Exploring an antibody interface with a bacterial PilZ domain-containing protein

The target is a bacterial PilZ domain-containing protein: MLIGEYLMSDDLFERRQAERRYALNFLDYEVISDTDVVLGRGLARTLNVSESGLRLETSQFFEPGQKLRITLGLNNELIQVNGRVINSQPETDDLCSSGIMFLEFDEADRRTYQKHFDALKNAVEQ

The starting antibody Fv, numbered sequentially along each chain: VH: EVQLLESGGGLVQPGGSLRLSCAASGFTFSSFTMSWVRQAPGKGLELVSDIESSVNDYATYYSDSVKDRFTISRDDSKNTLYLQMNSLRAEDTAVYYCTVIFNLIVDYWGQGTLVTVSS VL: DIQLTQSPSSLSASVGDRVTITCRASQSIYRYGVNLLHWYQQKPGKAPKLLIYRTDFLASGVPSRFSGSGSGTDFTLTISSLQPEDFATYYCQHSEKHTRTFGGGTKVEIK

Predicted structure:
Amino acid sequence: MLIGEYLMSDDLFERRQAERRYALNFLDYEVISDTDVVLGRGLARTLNVSESGLRLETSQFFEPGQKLRITLGLNNELIQVNGRVINSQPETDDLCSSGIMFLEFDEADRRTYQKHFDALKNAVEQ
Amino acid sequence: EVQLLESGGGLVQPGGSLRLSCAASGFTFSSFTMSWVRQAPGKGLELVSDIESSVNDYATYYSDSVKDRFTISRDDSKNTLYLQMNSLRAEDTAVYYCTVIFNLIVDYWGQGTLVTVSS
Amino acid sequence: DIQLTQSPSSLSASVGDRVTITCRASQSIYRYGVNLLHWYQQKPGKAPKLLIYRTDFLASGVPSRFSGSGSGTDFTLTISSLQPEDFATYYCQHSEKHTRTFGGGTKVEIK
Repeated sequence: MLIGEYLMSDDLFERRQAERRYALNFLDYEVISDTDVVLGRGLARTLNVSESGLRLETSQFFEPGQKLRITLGLNNELIQVNGRVINSQPETDDLCSSGIMFLEFDEADRRTYQKHFDALKNAVEQ
Repeated sequence: EVQLLESGGGLVQPGGSLRLSCAASGFTFSSFTMSWVRQAPGKGLELVSDIESSVNDYATYYSDSVKDRFTISRDDSKNTLYLQMNSLRAEDTAVYYCTVIFNLIVDYWGQGTLVTVSS
Repeated sequence: DIQLTQSPSSLSASVGDRVTITCRASQSIYRYGVNLLHWYQQKPGKAPKLLIYRTDFLASGVPSRFSGSGSGTDFTLTISSLQPEDFATYYCQHSEKHTRTFGGGTKVEIK
């Protein structure tokens, strides 16, 4: 797990993109407070994923430090995980991208995510 | 961009067999559940079968209408999905679509291949 | 298994009309804070096209005159001002593991 990749500056985060894999997926997010009050919600497209996080494309700008609750479908399973926004940048007038570090996984959901990430990694290497 | 190209449809007699193929490109085929959906002439859409990625040991599902007669399979090295159809019946006459399951959503459809089961 | 019942099975409307199509699930499809109900548009001779996913999110390139709503078991698709290109059959579909079921369809004819 690349624990340190989301504790770094935006510039250094870009250099570790080699550990990410292209994944064309959609996910649901909820912006939540530190007391789990839902502040907003929407859809995002993943730009890439890693063992410890993902990069989202959204129409909404996220402030670094914001907490998200993410629901992601993998094969015929849904997983849910909280994440924290590490960085955000505009891409176009209408779209932003944000780096997200996963916080805590339920153990079953972590196993599901890890299995799918490992499969994605192996397909790219072939 | 995601592309799905079905082939193998045609005219076949009742009791016969046919094998459909779907060539896929533009995404990491081996990571996603693949599916066949069919539509009889003038009728609605019906899920036929799906097959999960190797992560779940290629687990399969079949609708009751085709169970024990049809076999879904995939070859991840060739980015190809298959449907082996045996013991075909008149009610299997339909356009068969290849689809991808992205985030539990049936998205990206091929143009379909027509299977006609008739004497 | 979850059954989806669409209503009406067909309708005729004029350009500019507001059209509402309903889909009722035999049991709740609410999971993980979302309703797993999607809408597809199919024009004659074409493959279905994803229109709305997870109740109310528009798919890419879908005009804003299309909207979805609902929760639990009762869902609607609305076309706020019907256009000639909206002549099509519309299907609802739930997505839950292997039991993905489509509704019977609603054919929209423009007069």

All structures and binding changes here come from computation, and none has been checked by experiment.

VH Glu52 in CDR-H2 lies against the target's Asn75 and Asn76, hydrogen bonding to the latter, while VL Lys97 in CDR-L3 also touches Asn76. What happens with VH E52L/VL K97N?

Prediction: Computed binding drops sharply, and no reliable pose emerges. Leucine cannot supply glutamate's hydrogen bond, a plausible cost, though either mutation could be responsible.

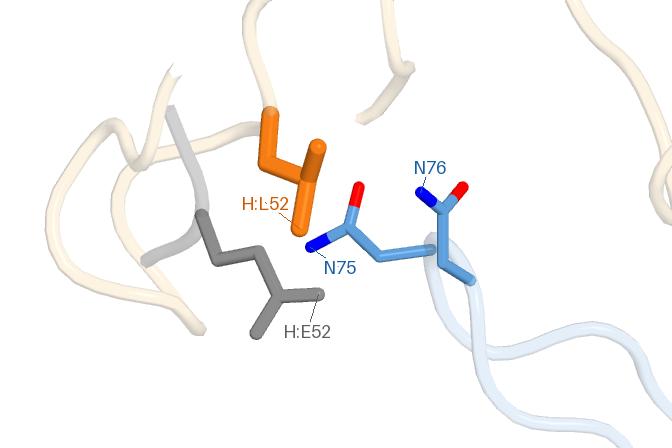
VH E52L beside target Asn75 and Asn76, with the old side chain gray, the new one orange and target residues blue. Here and below, any dashes link polar atoms that lie close in one sampled model; only those that persist from model to model count as bonds in the text.

Threonine is short and polar. Can VH E52T alone stand in for the glutamate that bonds to target Asn76?

Prediction: It comes out behind the starting design, again without a dependable pose. The position may need glutamate's reach and carboxylate, which both threonine and leucine lack.

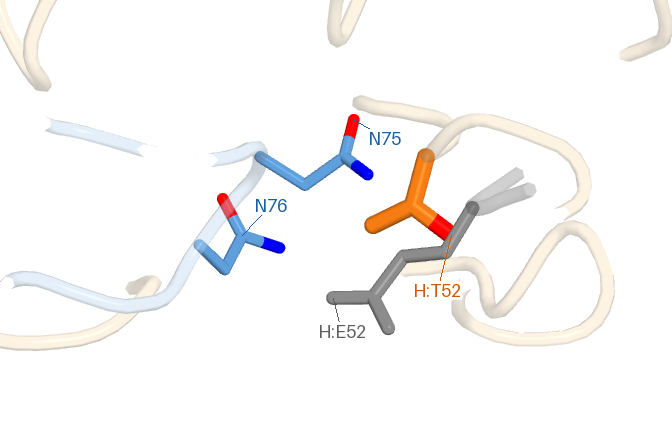
VH E52T near target Asn75 and Asn76.

In CDR-H3, VH Leu104 nestles against target Gly73, Asn76 and Leu78. How does the larger, aromatic side chain of VH L104F fare?

Prediction: Binding is computed to be weaker, and the pose is uncertain. Phenylalanine is still hydrophobic, so the difficulty may be its size or shape.

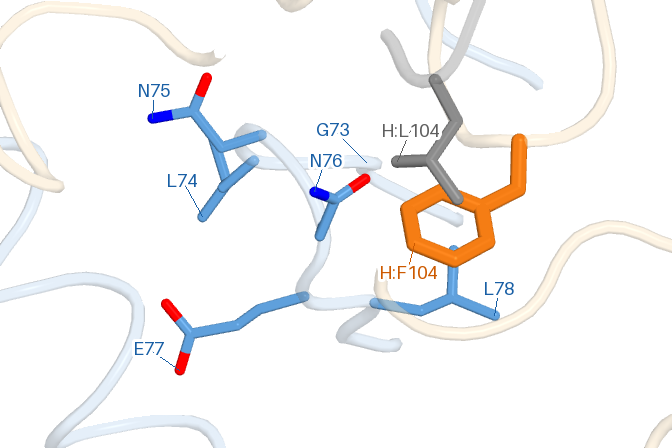
VH L104F beside the target stretch from Gly73 to Leu78.

VH S31G/L104E puts a charge in place of that same leucine and trims a CDR-H1 serine that grazes target Asn75 and Leu120. What follows?

Prediction: A large predicted loss, with no trustworthy pose. A carboxylate probably sits poorly against target Leu78, although the glycine may contribute too.

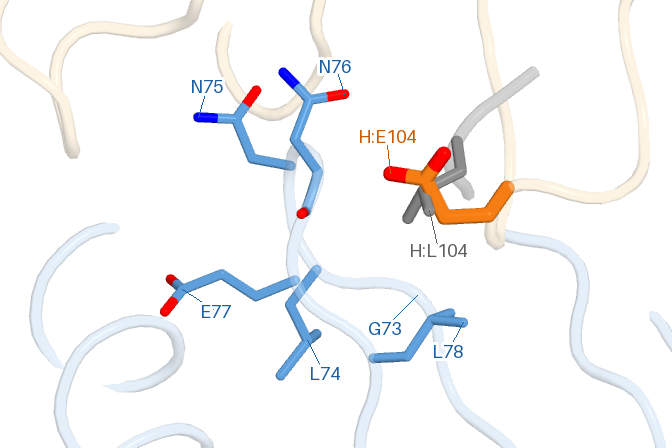
VH L104E with target residues Gly73 through Leu78.

VL Tyr32 in CDR-L1 rests on target Leu78. What does VL Y32K make of this position?

Prediction: Computed binding goes up, and this candidate becomes the current lead. The lysine keeps the Leu78 contact, forms a salt bridge with target Asp109 and gains a backbone hydrogen bond with target Gln80. Its hydrocarbon stem and charged tip seem to suit this mixed surface, outweighing the loss of VH Thr33's backbone bond to Asn75 and VL Lys97's contact with Asn76.

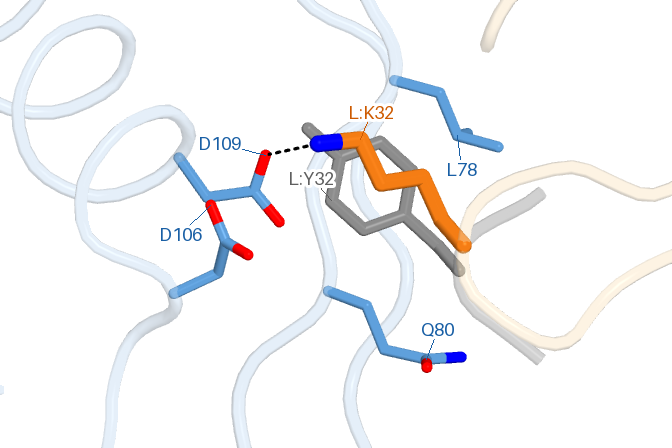
VL Y32K near target Leu78, Gln80, Asp106 and Asp109, with the old binder overlaid on the new pose.

In the current lead, VH Phe32 only brushes target Asn25 and Asn75, and VH Asn56 in CDR-H2 hydrogen bonds to target Lys115. What comes of VH F32T/N56F?

Prediction: The candidate falls behind in the prediction. Thr32 skims only Asn75, while Phe56 lies against target Asn75 and Glu77. Trading a hydrogen bond for a ring among polar residues may be the cost, but the two effects cannot be separated.

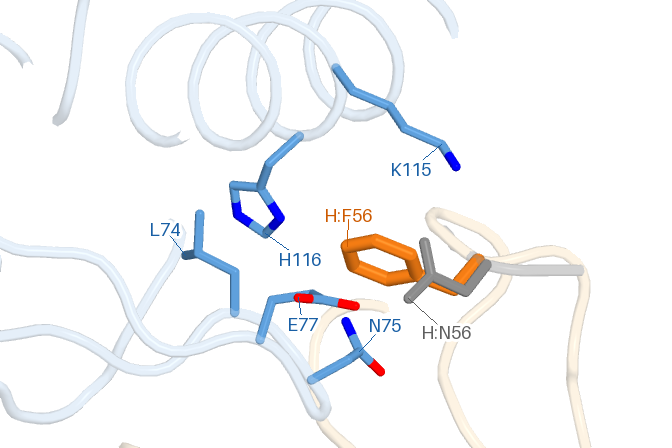
VH N56F among target Asn75, Glu77, Lys115 and their neighbors.

VH Asp50 in CDR-H2 has only slight contact with target Asn76, as VL Gly33 in CDR-L1 has with Gln80. How do the larger side chains of VH D50Y/VL G33S perform?

Prediction: Computed binding goes down. Tyr50 settles against Asn76, Ser33 still hardly meets Gln80, and VH Asn103 gains contact with target Gly73. These contacts do not explain the loss.

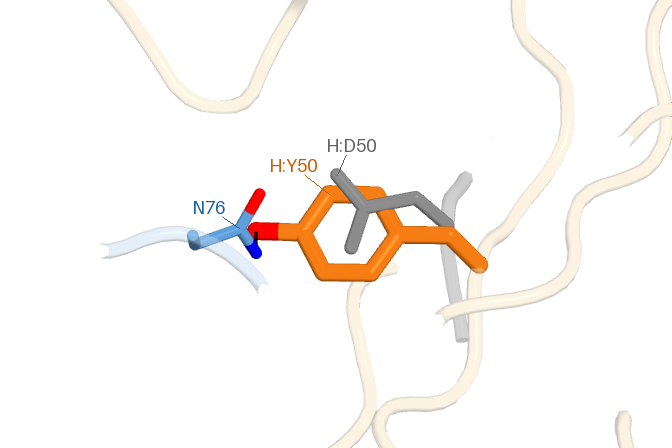
VH D50Y next to target Asn76.

VH Ser31 has no lasting target contact in the current lead. What does the hydrophobic side chain of VH S31I do there?

Prediction: Predicted binding is stronger, and the mutation is kept. Ile31 meets Ala119 and Leu120 on a target helix, probably covering nonpolar surface that serine left open. VH Val55 loses Ala119, but VH Thr33 recovers its backbone bond to Asn75, VH Phe102 reaches target Asn25, and VL Lys32 bonds to the Leu78 backbone.

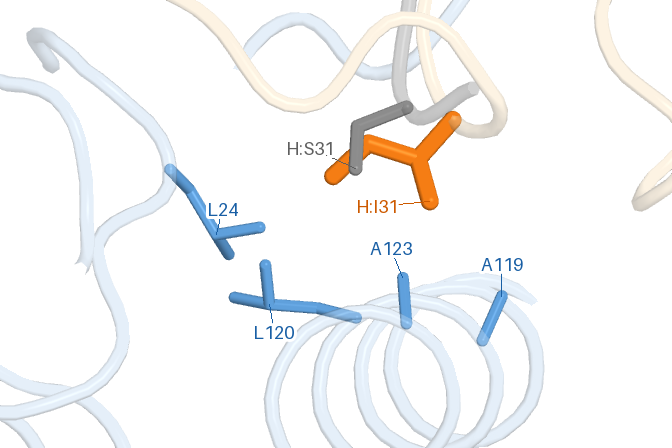
VH S31I near target Leu24, Ala119, Leu120 and Ala123, with the old binder overlaid on the new pose.

VH Leu104 now touches target Asn76 and Leu78, and VL Phe57 in CDR-L2 lies along the target strand at Arg41, Gly42 and Leu43. Where does VH L104R/VL F57G land?

Prediction: Far behind the current lead in computed binding. Arg104 touches Gly73 and Leu78, Gly57 makes no lasting contact, and VL Arg54 ends up near the like-charged target Arg41. VH Glu52 and Ser53 also lose contacts with Asn75. Removing the ring and replacing the leucine could both be costly.

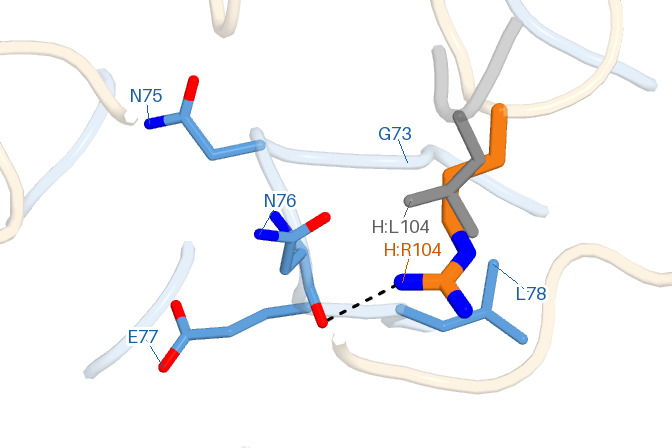
VH L104R beside target Gly73, Asn76, Leu78 and nearby residues.

VH Asp107 in CDR-H3 makes no consistent target contact, while the framework residue VL Tyr53 leans on target Leu43. What is the effect of VH D107Q/VL Y53N?

Prediction: A predicted gain, so both mutations join the current lead. Gln107 reaches target Phe26 and Asn53 keeps the Leu43 contact, while VH Ile31 adds target His116 and VH Phe32 meets Asn25. A longer, neutral side chain may suit the Phe26 ring better than aspartate, though neither mutation is tried alone.

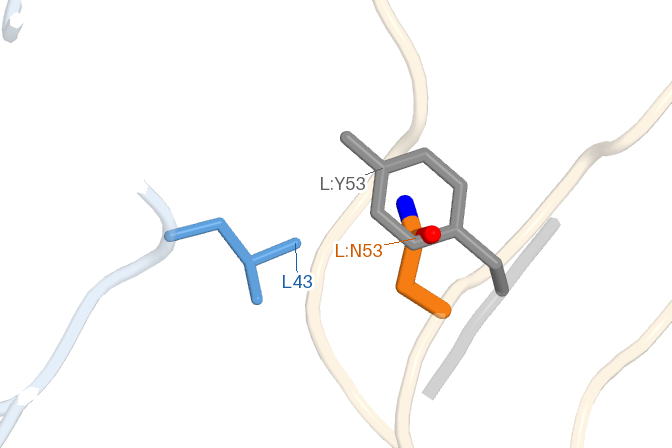
VL Y53N beside target Leu43.

VL Thr55 in CDR-L2 has no regular contact with the target. Does VL T55V, which swaps a hydroxyl for a methyl, matter?

Prediction: Computed binding is essentially unchanged, and threonine stays. Valine does not engage the target either, which probably explains the indifference.

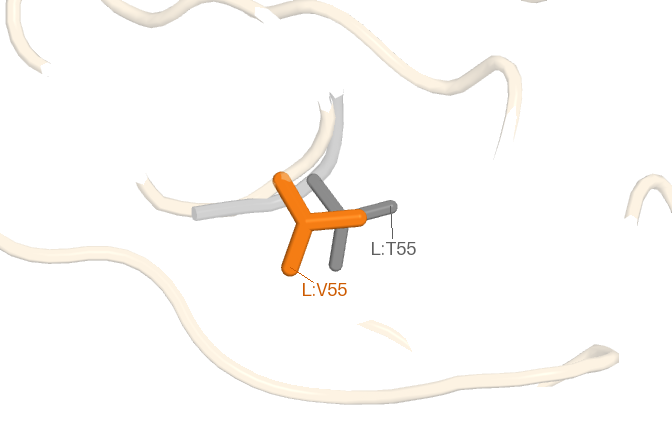
VL T55V, with no target residue close enough to draw.

VH Asn103 in CDR-H3 touches target Phe26 and hydrogen bonds to Asp28 and the Gly73 backbone. What if VH N103L puts a nonpolar side chain of similar size there?

Prediction: Predicted binding is much weaker. Leucine fits against target Phe26, Leu27 and Leu72, but both hydrogen bonds vanish, as do the contacts of VH Thr28 with Leu120 and VL Phe57 with Leu43. The extra packing apparently cannot make up for leaving polar groups without a partner.

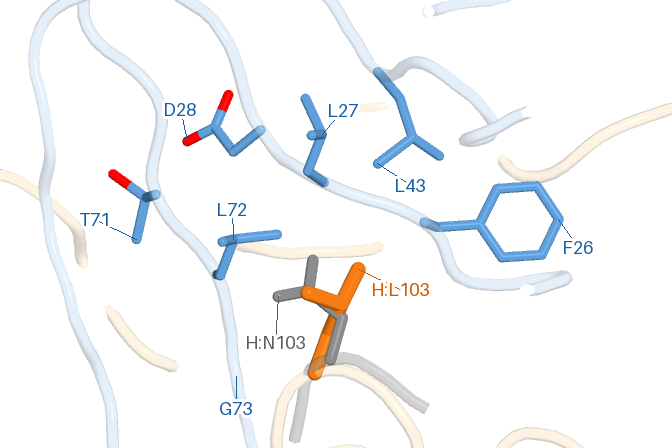
VH N103L among target Phe26, Leu27, Asp28, Leu72 and Gly73.

VH Thr28 in CDR-H1 sits against target Leu120, and VL Leu36 in CDR-L1 just reaches target Leu78. How does VH T28F/VL L36I compare?

Prediction: It comes out ahead in the prediction and becomes the current lead. Phe28 gathers target Tyr22, Leu24, Leu120 and Val124 around its ring, while Ile36 remains marginal. VH Gly26 gains a backbone bond with target Ala23, and VH Asn103 one with Asn25, although VH Phe32, Val55 and Leu104 each shed some contact. Filling the hydrophobic patch between loop and helix is a likely reason, but Phe28 is not tested separately.

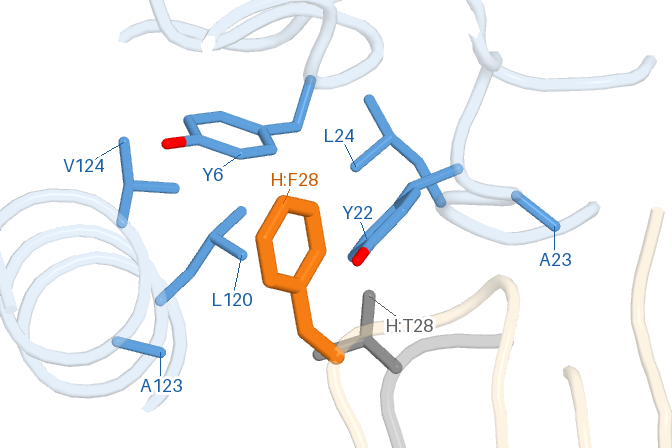
VH T28F surrounded by target Tyr22, Leu24, Leu120, Val124 and their neighbors.

VH Ile31 now covers target His116, Ala119 and Leu120, and VL Phe57 still spans target Arg41 to Leu43. What results from VH I31N/VL F57V?

Prediction: Computed binding declines. Asn31 only grazes target Tyr22 and Asn75, and Val57 scarcely reaches Leu43. VH Phe28 exchanges Leu24 and Val124 for Ala123, and the Gly26 backbone bond disappears. Both mutations give up nonpolar coverage, so either may be at fault.

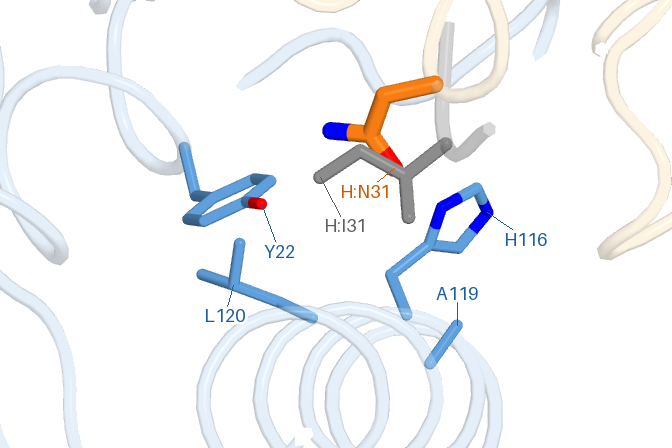
VH I31N near target Tyr22, His116, Ala119 and Leu120.

VL Arg54 in CDR-L2 forms a salt bridge with target Asp28, close to where VL Phe57 meets target Arg41, Gly42 and Leu43. What does VL R54G/F57M bring?

Prediction: The predicted loss is large, and the pose shifts. Gly54 has no stable contact, while Met57 touches target Phe26 and Leu43. Across the interface, VH Phe28 loses Leu24 and Ile31 loses His116. The missing salt bridge and ring may both have helped hold the antibody's orientation.

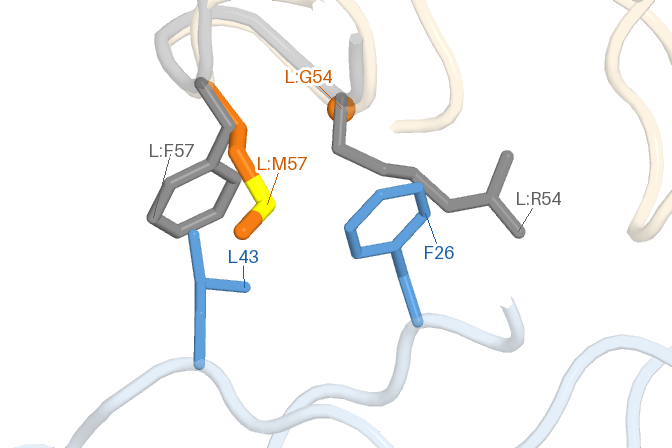
VL R54G/F57M near target Phe26 and Leu43, with the old binder overlaid on the new pose.

The best design overall carries VH T28F/S31I/D107Q and VL Y32K/L36I/Y53N. Its predicted binding is far stronger than that of the starting design, and its interface is modelled with confidence.

Its sequence is: VH: EVQLLESGGGLVQPGGSLRLSCAASGFFFSIFTMSWVRQAPGKGLELVSDIESSVNDYATYYSDSVKDRFTISRDDSKNTLYLQMNSLRAEDTAVYYCTVIFNLIVQYWGQGTLVTVSS VL: DIQLTQSPSSLSASVGDRVTITCRASQSIYRKGVNILHWYQQKPGKAPKLLINRTDFLASGVPSRFSGSGSGTDFTLTISSLQPEDFATYYCQHSEKHTRTFGGGTKVEIK

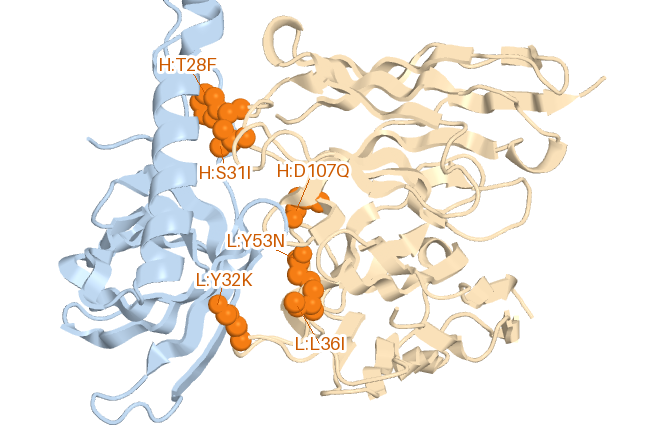
The whole final complex, with the target pale blue, the binder pale orange and side chains that differ from the start as orange spheres.

For this target, the predictions favor hydrophobic side chains in CDR-H1: isoleucine at VH 31 against the helix around Ala119 and Leu120, and an aromatic ring at VH 28 between Tyr22, Leu24 and Val124. They favor hydrogen bonding at the target's Asn75 and Asn76, supplied by VH Thr33, Glu52 and Ser53 and VL Arg100, and at Asp28 and the Gly73 backbone, supplied by VH Asn103. Positive side chains suit the target's acidic residues, with VL Lys32 facing Asp109 and VL Arg54 facing Asp28. Leucine at VH 104 and phenylalanine at VL 57 are worth keeping against target Leu78 and Leu43, and the neutral amides at VH 107 and VL 53 are favored as a pair.

The predictions argue against shortening VH Glu52, making VH Asn103 nonpolar, or putting a ring at VH 104. With less certainty, because those mutations came in pairs, they also disfavor a charge at VH 104 and the removal of VL Arg54 or Phe57. Added contact alone is not enough, especially when it costs a hydrogen bond.